# Substitutions in a minibinder against a Bacillales LSM domain-containing protein

The target is an LSM domain-containing protein from Bacillales.

Target sequence: MAELLSSYIGRQIEVYLPNQFLEGTLLSVGDNSFLLAVRNGSYVDPAETLTIFYENVEAVRVLSLATA

Starting binder: NEEYEFAVFFAVKGPGGQDPEIKFSLNIGKPLANLSSEELEEAEEKYEEVMEEFDELIEEAEDEEDKRRIRRAKRITREAFREFREAVREAQQ

Folding the sequences together gives this model.
Amino acid sequence: MAELLSSYIGRQIEVYLPNQFLEGTLLSVGDNSFLLAVRNGSYVDPAETLTIFYENVEAVRVLSLATA
Amino acid sequence: NEEYEFAVFFAVKGPGGQDPEIKFSLNIGKPLANLSSEELEEAEEKYEEVMEEFDELIEEAEDEEDKRRIRRAKRITREAFREFREAVREAQQ
Repeated sequence: MAELLSSYIGRQIEVYLPNQFLEGTLLSVGDNSFLLAVRNGSYVDPAETLTIFYENVEAVRVLSLATA
Repeated sequence: NEEYEFAVFFAVKGPGGQDPEIKFSLNIGKPLANLSSEELEEAEEKYEEVMEEFDELIEEAEDEEDKRRIRRAKRITREAFREFREAVREAQQ
């Protein structure tokens, strides 16, 4: 998974976990996990960074780009 | 701008650490309004090949949790392609 995701750093992605759905920006890709910037916080800065472990991921969808 | 692109991935977790992964991606280098029937048919063929890969992985999976994960990834891919077909239909309407 890490190799596939590494080419999409900076893109908006959807992450499907067994009991959770996350949407955010792919910040970096590690060997066992990746970092996702999400807007789930109530702070003035809406972006939070979550560590997502591959063992918990059911699928990742890179959101479509339609370039004008 | 001349491009439509999306991608869906799934990593199959299995023994040995070198797991097969499925990537379905489309990159259309023209406005969808100009997509030919041959190009749409080619995209449909790629999609069917990926669906067959999902089915092979489901059959090979060792337990029901892995099969469930792969089936969900297959469904997400099917929904992504449905969105592509709808985008083509709207652009050519």

All structures and outcomes here are computed predictions, and none has been confirmed by experiment.

## Mutant 1

After the binder substitutions Ala11→Met and Glu21→Phe, the predicted interface is plausibly as stable as before. On the first strand, Met11 rests against target Met1, which alanine only grazed. On the second, Phe21 gives up glutamate's packing and hydrogen bond with that same residue. Gain and loss may cancel, and neither substitution is kept.

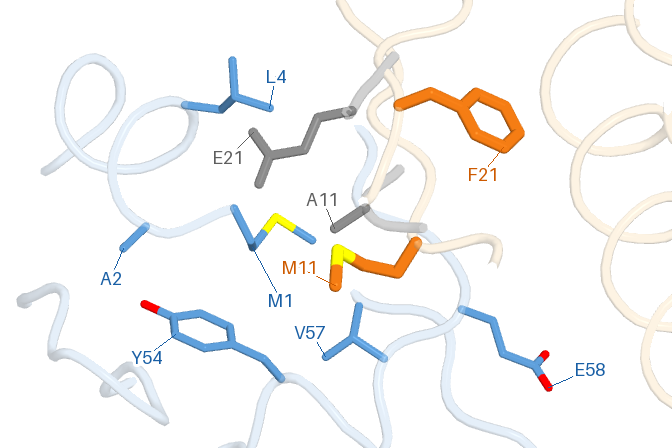
Ala11→Met and Glu21→Phe near target Met1 and Leu4, with old side chains gray, new ones orange and target residues blue. Only one of the repeated predictions is pictured each time, with dashes for its possible hydrogen bonds; the text follows the consensus of the predictions, so the two can differ.

## Mutant 2

The Ile76→Val variant is predicted to bind about as well as the starting design. On the binder's second helix, valine preserves the contact with target Tyr16 and adds target Ala59 and Arg61, while binder Lys23 leaves target Leu4. Either branched hydrophobic residue seems to fit, and Ile76 stays.

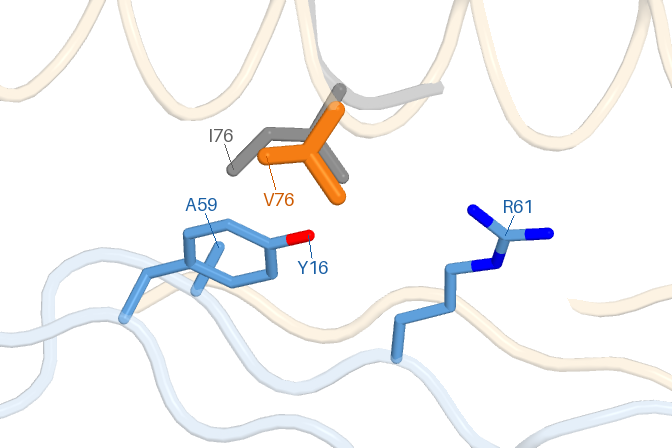
Ile76→Val beside target Tyr16, Ala59 and Arg61.

## Mutant 3

With Ala7→Gly and Phe9→Gln, the binder is expected to bind less readily. Both original residues pair with the backbone of a target strand, and Phe9 lies against target Leu4, Leu5, Tyr8, Val60 and Val62. The mutant cannot be placed reliably. Glycine may loosen the strand, and polar glutamine may suit this hydrophobic patch poorly. Both are dropped.

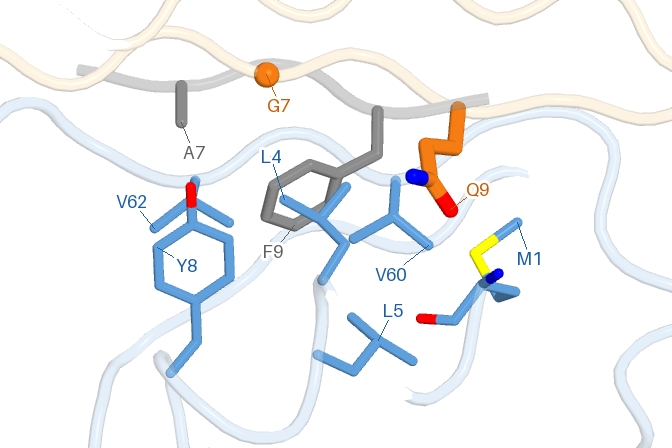
Phe9→Gln and Ala7→Gly with target Leu4, Leu5, Tyr8, Val60 and Val62.

## Mutant 4

Asn1→Gly leaves the modelled interface about as stable as before. The binder's terminal asparagine only brushes target Ala66 and Thr67, so little is at stake when glycine makes no lasting contact. Binder Phe9 also loses touch with target Val62. The starting design stays.

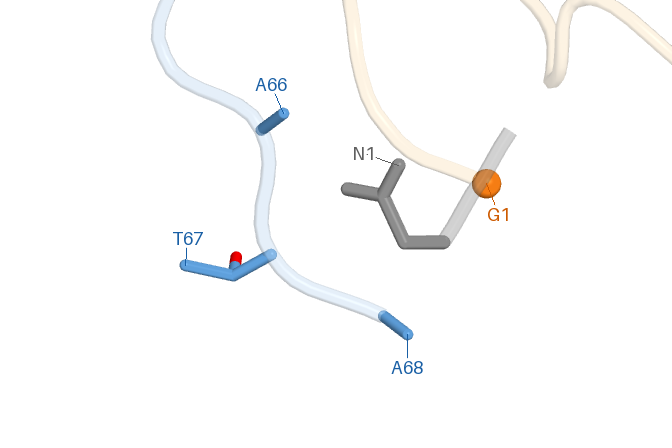
Asn1→Gly near target Ala66, Thr67 and Ala68.

## Mutant 5

The variant with Glu5→Ser and Phe9→Ile is predicted to bind far better and becomes the best design so far. Ser5 replaces a salt bridge to target Arg11 with side-chain and backbone hydrogen bonds, and also pairs with the backbone of target Leu65.

Ile9 keeps the backbone bond to target Val60 and the packing against target Leu4, Leu5 and Tyr8, while its side chain trades Val60 and Val62 for Met1. Binder Lys23 and Ile76 gain packing against target Tyr8 and Arg61, respectively. Longer strand pairing may explain the gain, though neither substitution is tested alone.

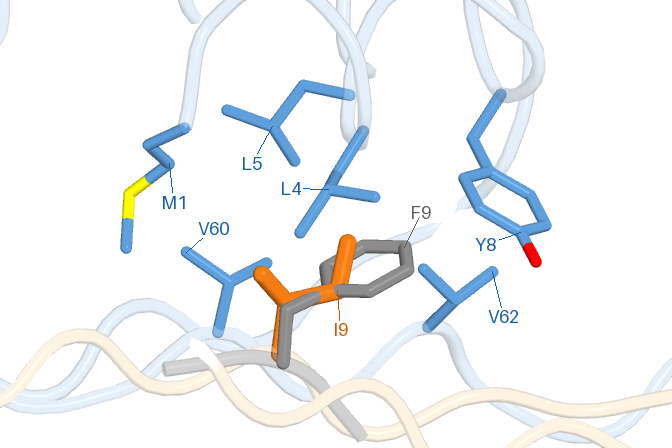
Phe9→Ile among target Met1, Leu4, Leu5 and Tyr8.

## Mutant 6

Given Glu3→Tyr and Ser5→Glu, the binder is expected to engage the target less readily. Position 3 makes only glancing contact either way. Glu5 still pairs with target Leu65 but exchanges serine's hydrogen bonds to target Arg11 for a salt bridge. That may be a poor trade, even with binder Lys13 now reaching target Glu55. The mutant is set aside.

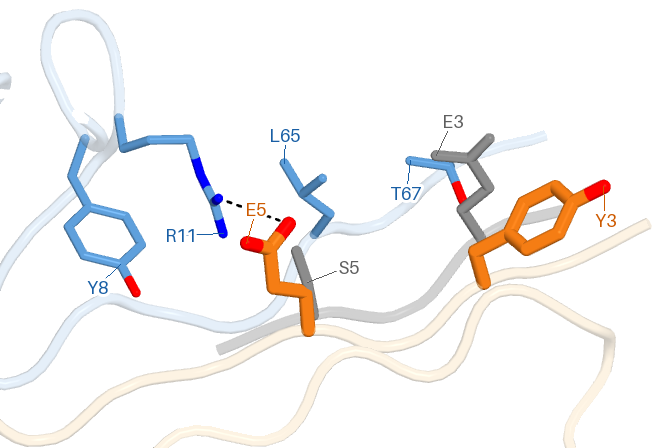
Ser5→Glu and Glu3→Tyr near target Arg11, Leu65 and Thr67.

## Mutant 7

After Glu3→Tyr, Phe10→Ala and Lys23→Asn, the predicted interface is plausibly more stable, and all three carry forward. Tyr3 now pairs with the backbone of target Thr67 and leans on target Ala68. Ala10 stays marginal, like phenylalanine, but binder Ala11 gains a backbone bond to target Glu58. Asn23 retains target Leu4 and loses target Tyr8. Pairing thus grows at both ends of the strand, a likely benefit that cannot be assigned to one substitution.

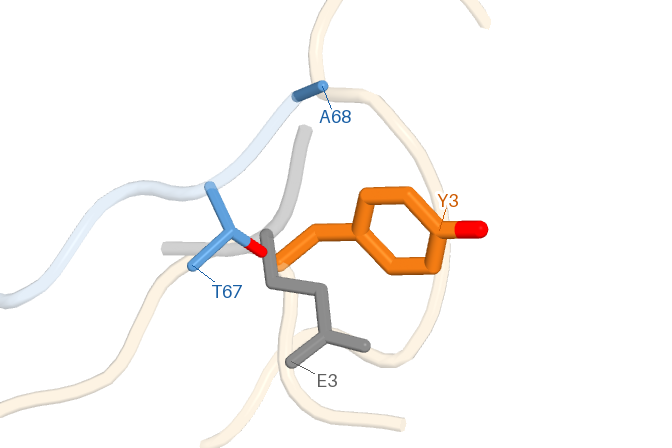
Glu3→Tyr beside target Thr67 and Ala68.

## Mutant 8

The Glu2→Ser variant binds better in the prediction and is kept. Both residues hydrogen-bond to target Thr67 through their backbone, so the contacts do not explain the gain. A small, uncharged side chain may sit more easily in this terminal loop.

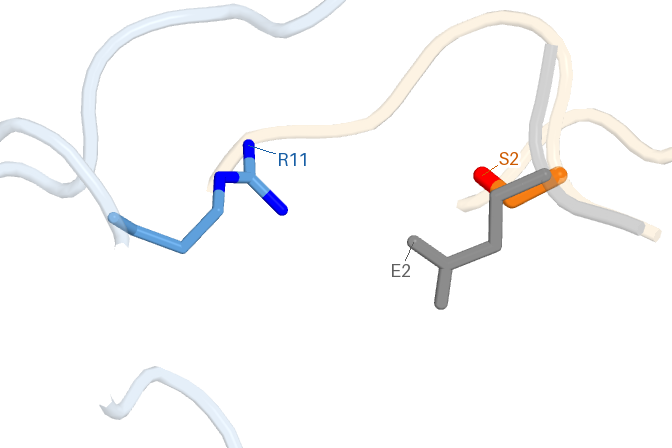
Glu2→Ser with target Arg11.

## Mutant 9

With Ala11→Lys and Ser25→Pro, the binder is expected to bind much as before. Lys11 holds the backbone bond to target Glu58, adding packing against target Met1 and a hydrogen bond to the backbone of target Tyr54. Position 25 still only skims target Tyr8. Binder Glu65 moves clear of the like-charged Glu58, but binder Arg72 loses its bond to target Leu17, perhaps offsetting the gains. Neither substitution is kept.

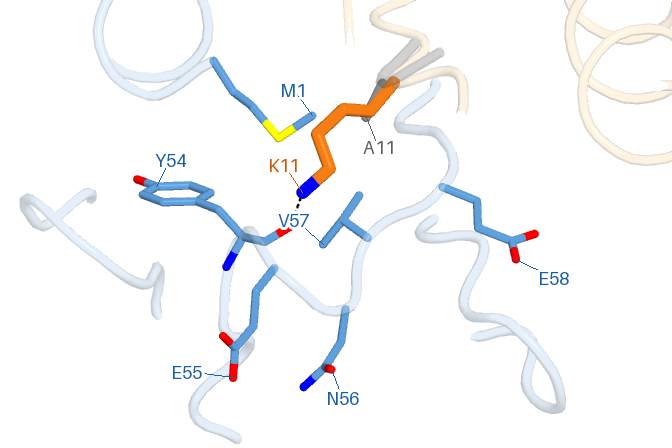
Ala11→Lys near target Met1, Tyr54 and Glu58.

## Mutant 10

Ser2→Tyr plausibly makes the modelled interface less stable, so Ser2 stays. The backbone bond to target Thr67 persists and offers no explanation. Since serine outperforms both glutamate and tyrosine, small size may be what matters.

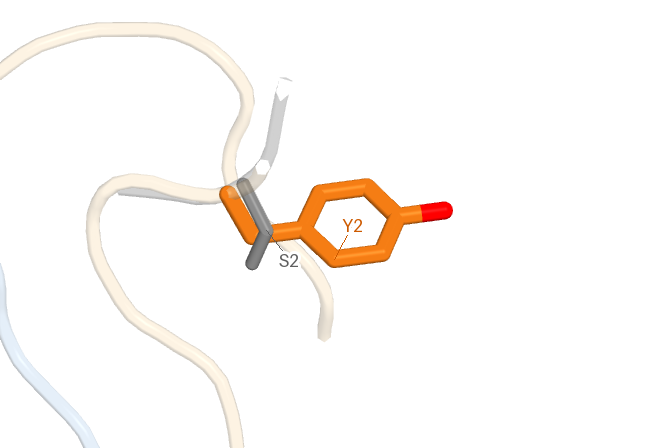
Ser2→Tyr, with no target residue near enough to draw.

## Mutant 11

The variant with Ala7→Ile, Val8→Phe and Ala80→Asp is predicted to bind far worse and is discarded. Ala7 nestles against target Tyr8 and Val62, while Val8 and Ala80 lightly touch target Arg61. No dependable arrangement emerges for the mutant. Extra bulk may obstruct strand pairing, though the new charge on the helix could also contribute.

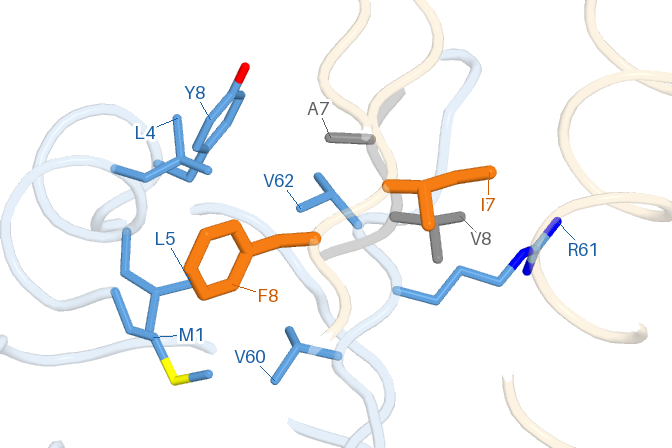
Val8→Phe and Ala7→Ile with target Tyr8, Val60, Arg61 and Val62.

## Mutant 12

Carrying Val8→Tyr, Pro20→Val and Ile76→Val, the binder is expected to bind far less readily, and none is kept. Its placement is uncertain, so the new contacts are unknown. Val76 was tolerated in the starting design, and Pro20 lies in a loop without stable target contact. Suspicion falls on another aromatic ring at position 8, although losing proline could affect the fold.

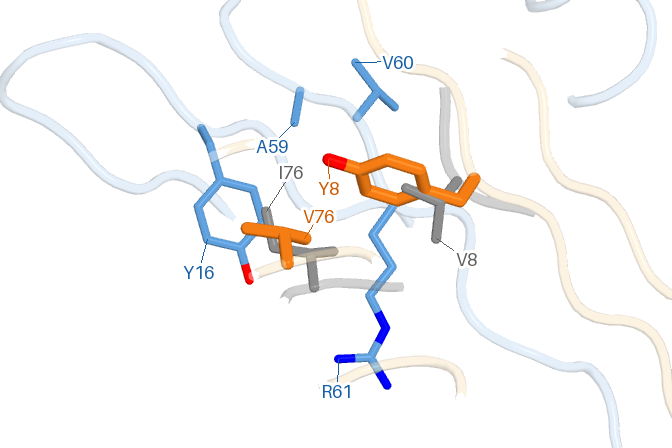
Val8→Tyr and Ile76→Val with target Tyr16, Val60 and Arg61.

## Mutant 13

After Ala11→Lys and Arg68→His, the computed interface is plausibly as stable as before. Lys11 again reaches target Met1 and Tyr54. On the second helix, His68 forfeits a salt bridge to target Glu58, while binder Glu65 no longer sits near that negative charge. These changes may balance, and the best design so far stands.

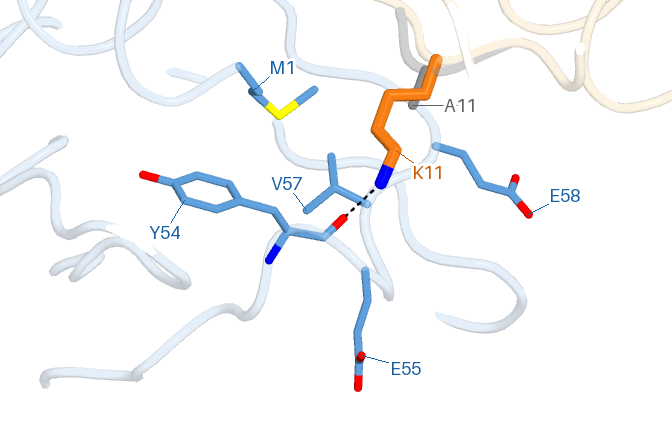
Ala11→Lys beside target Met1, Tyr54 and Glu58.

## Mutant 14

The variant with Ala11→Lys alone is predicted to bind about as well, and Ala11 stays. Lysine adds hydrogen bonds to the backbone of target Tyr54 and Val57. The backbone pairing with target Glu58, which alanine also provides, may be all this position needs.

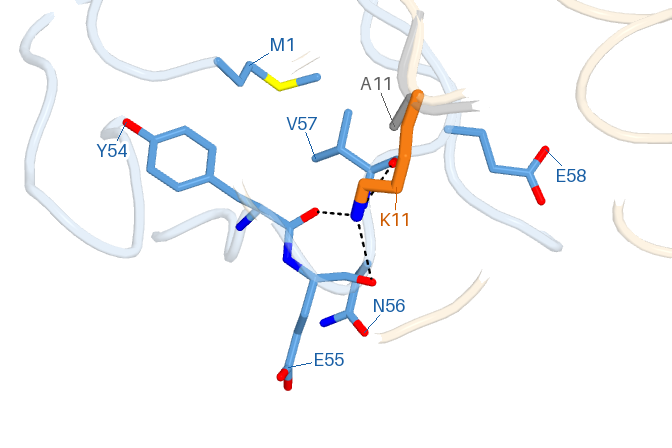
Ala11→Lys near target Tyr54, Val57 and Glu58.

## Mutant 15

With Tyr3→Ser, Asp19→Phe and Asn23→Trp, the binder is expected to bind less readily. Ser3 keeps the pairing with target Thr67 and adds a hydrogen bond, but loses target Ala68, and binder Ser2 rearranges its bond to Thr67. Loop position 19 remains out of steady contact, and Trp23 meets target Leu4 as asparagine did. Lost tyrosine packing is one possible cause. All three are dropped.

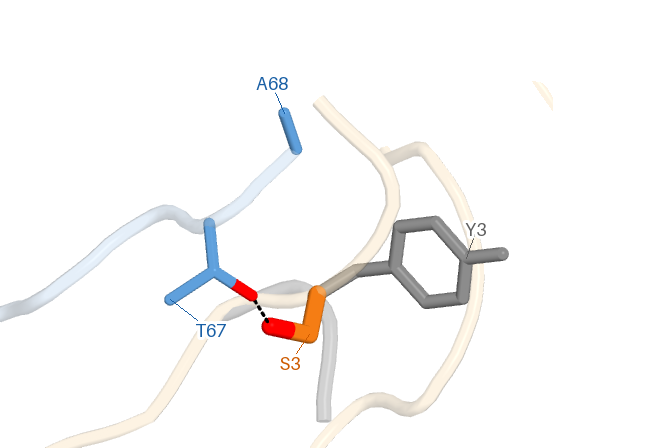
Tyr3→Ser beside target Thr67 and Ala68.

## Mutant 16

Phe6→Lys, Ala11→Tyr and Glu79→Arg leave the predicted interface far less stable and are not kept. Lys6 still touches target Ser64 but brings a positive charge near target Arg61, with which position 79 loses its faint contact. Tyr11 lies against target Met1 and Tyr54 but no longer pairs with target Glu58. Binder Ser2 loses its bond to target Thr67, and Tyr3 its packing with target Ala68. Repulsion and fraying at both strand ends may share the blame.

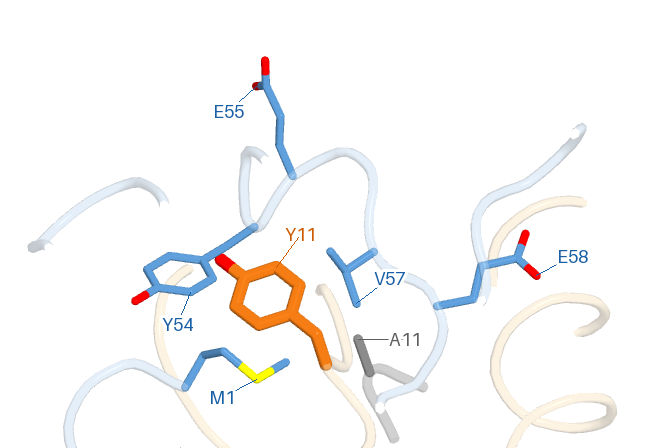
Ala11→Tyr near target Met1, Tyr54 and Glu58.

## Mutant 17

The variant with Tyr3→Glu and Ser5→Glu is predicted to bind far worse and is discarded. Glu3 loses the pairing with target Thr67 and the packing with target Ala68, while Glu5 again swaps hydrogen bonds to target Arg11 for a salt bridge. Binder Ser2, Tyr4 and Glu83 each lose a contact too, suggesting that this end of the interface peels away.

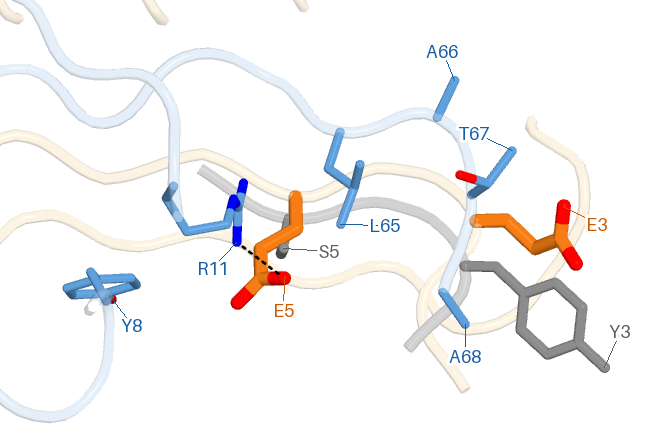
Ser5→Glu and Tyr3→Glu with target Arg11, Leu65, Thr67 and Ala68.

## Mutant 18

Given Ala10→Met and Asn23→Gln, the binder is expected to bind less readily, and neither is kept. Met10 makes fuller contact with target Ala59, Gln23 retains target Leu4, and binder Ile9 gains target Tyr8. These contacts do not account for the decline, though the longer side chains may be harder to accommodate.

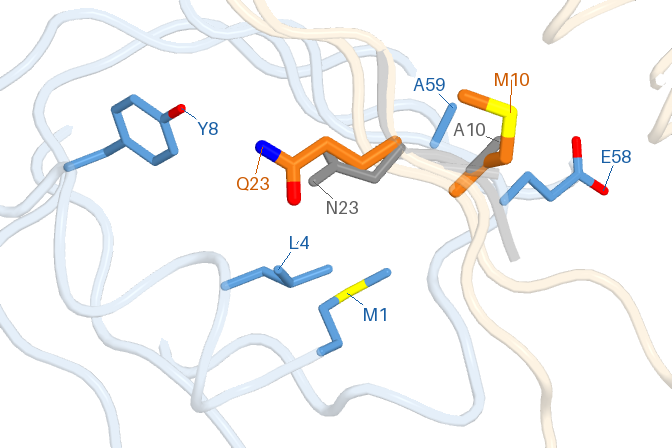
Ala10→Met and Asn23→Gln near target Leu4, Tyr8 and Ala59.

## What the predictions favor

The best design overall is mutant 8, predicted to bind far better than the start and with a confidently modelled interface. It carries Glu2→Ser, Glu3→Tyr, Glu5→Ser, Phe9→Ile, Phe10→Ala and Lys23→Asn.

Final binder: NSYYSFAVIAAVKGPGGQDPEINFSLNIGKPLANLSSEELEEAEEKYEEVMEEFDELIEEAEDEEDKRRIRRAKRITREAFREFREAVREAQQ

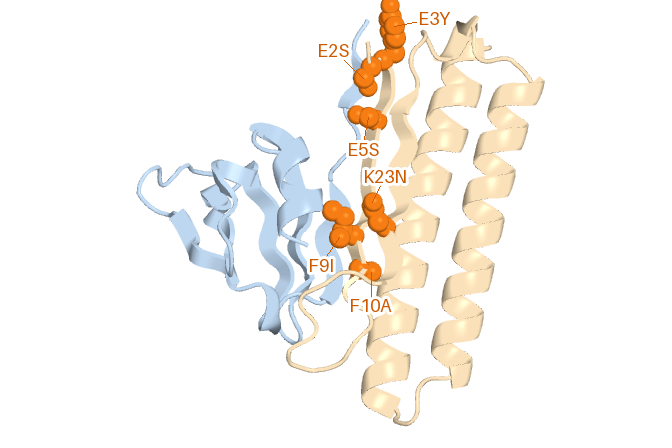
The final complex, with the target pale blue, the binder pale orange and side chains that differ from the start as orange spheres.

The predictions favor a long paired strand, with binder positions 3, 5, 7, 9 and 11 bonded to the backbone of target Thr67, Leu65, Val62, Val60 and Glu58, respectively. Along it, they prefer a small residue at 2, tyrosine at 3, serine at 5 facing target Arg11, and hydrophobic isoleucine at 9 against target Met1, Leu4 and Leu5. Compact side chains appear to suit 7, 8, 10 and 23. Of these preferences, only the one at position 2 rests on single substitutions.

The binder's second helix supports the strand, with Arg72 and Glu83 complementing the charges of target Glu58 and Arg61, and a branched hydrophobic residue at 76 against target Tyr16. The designs that fare worse in prediction suggest avoiding glutamate at 5, positive charge at 6, bulk at 2, 7 or 8, a polar residue at 9, and extra side-chain contacts that come at the cost of backbone pairing.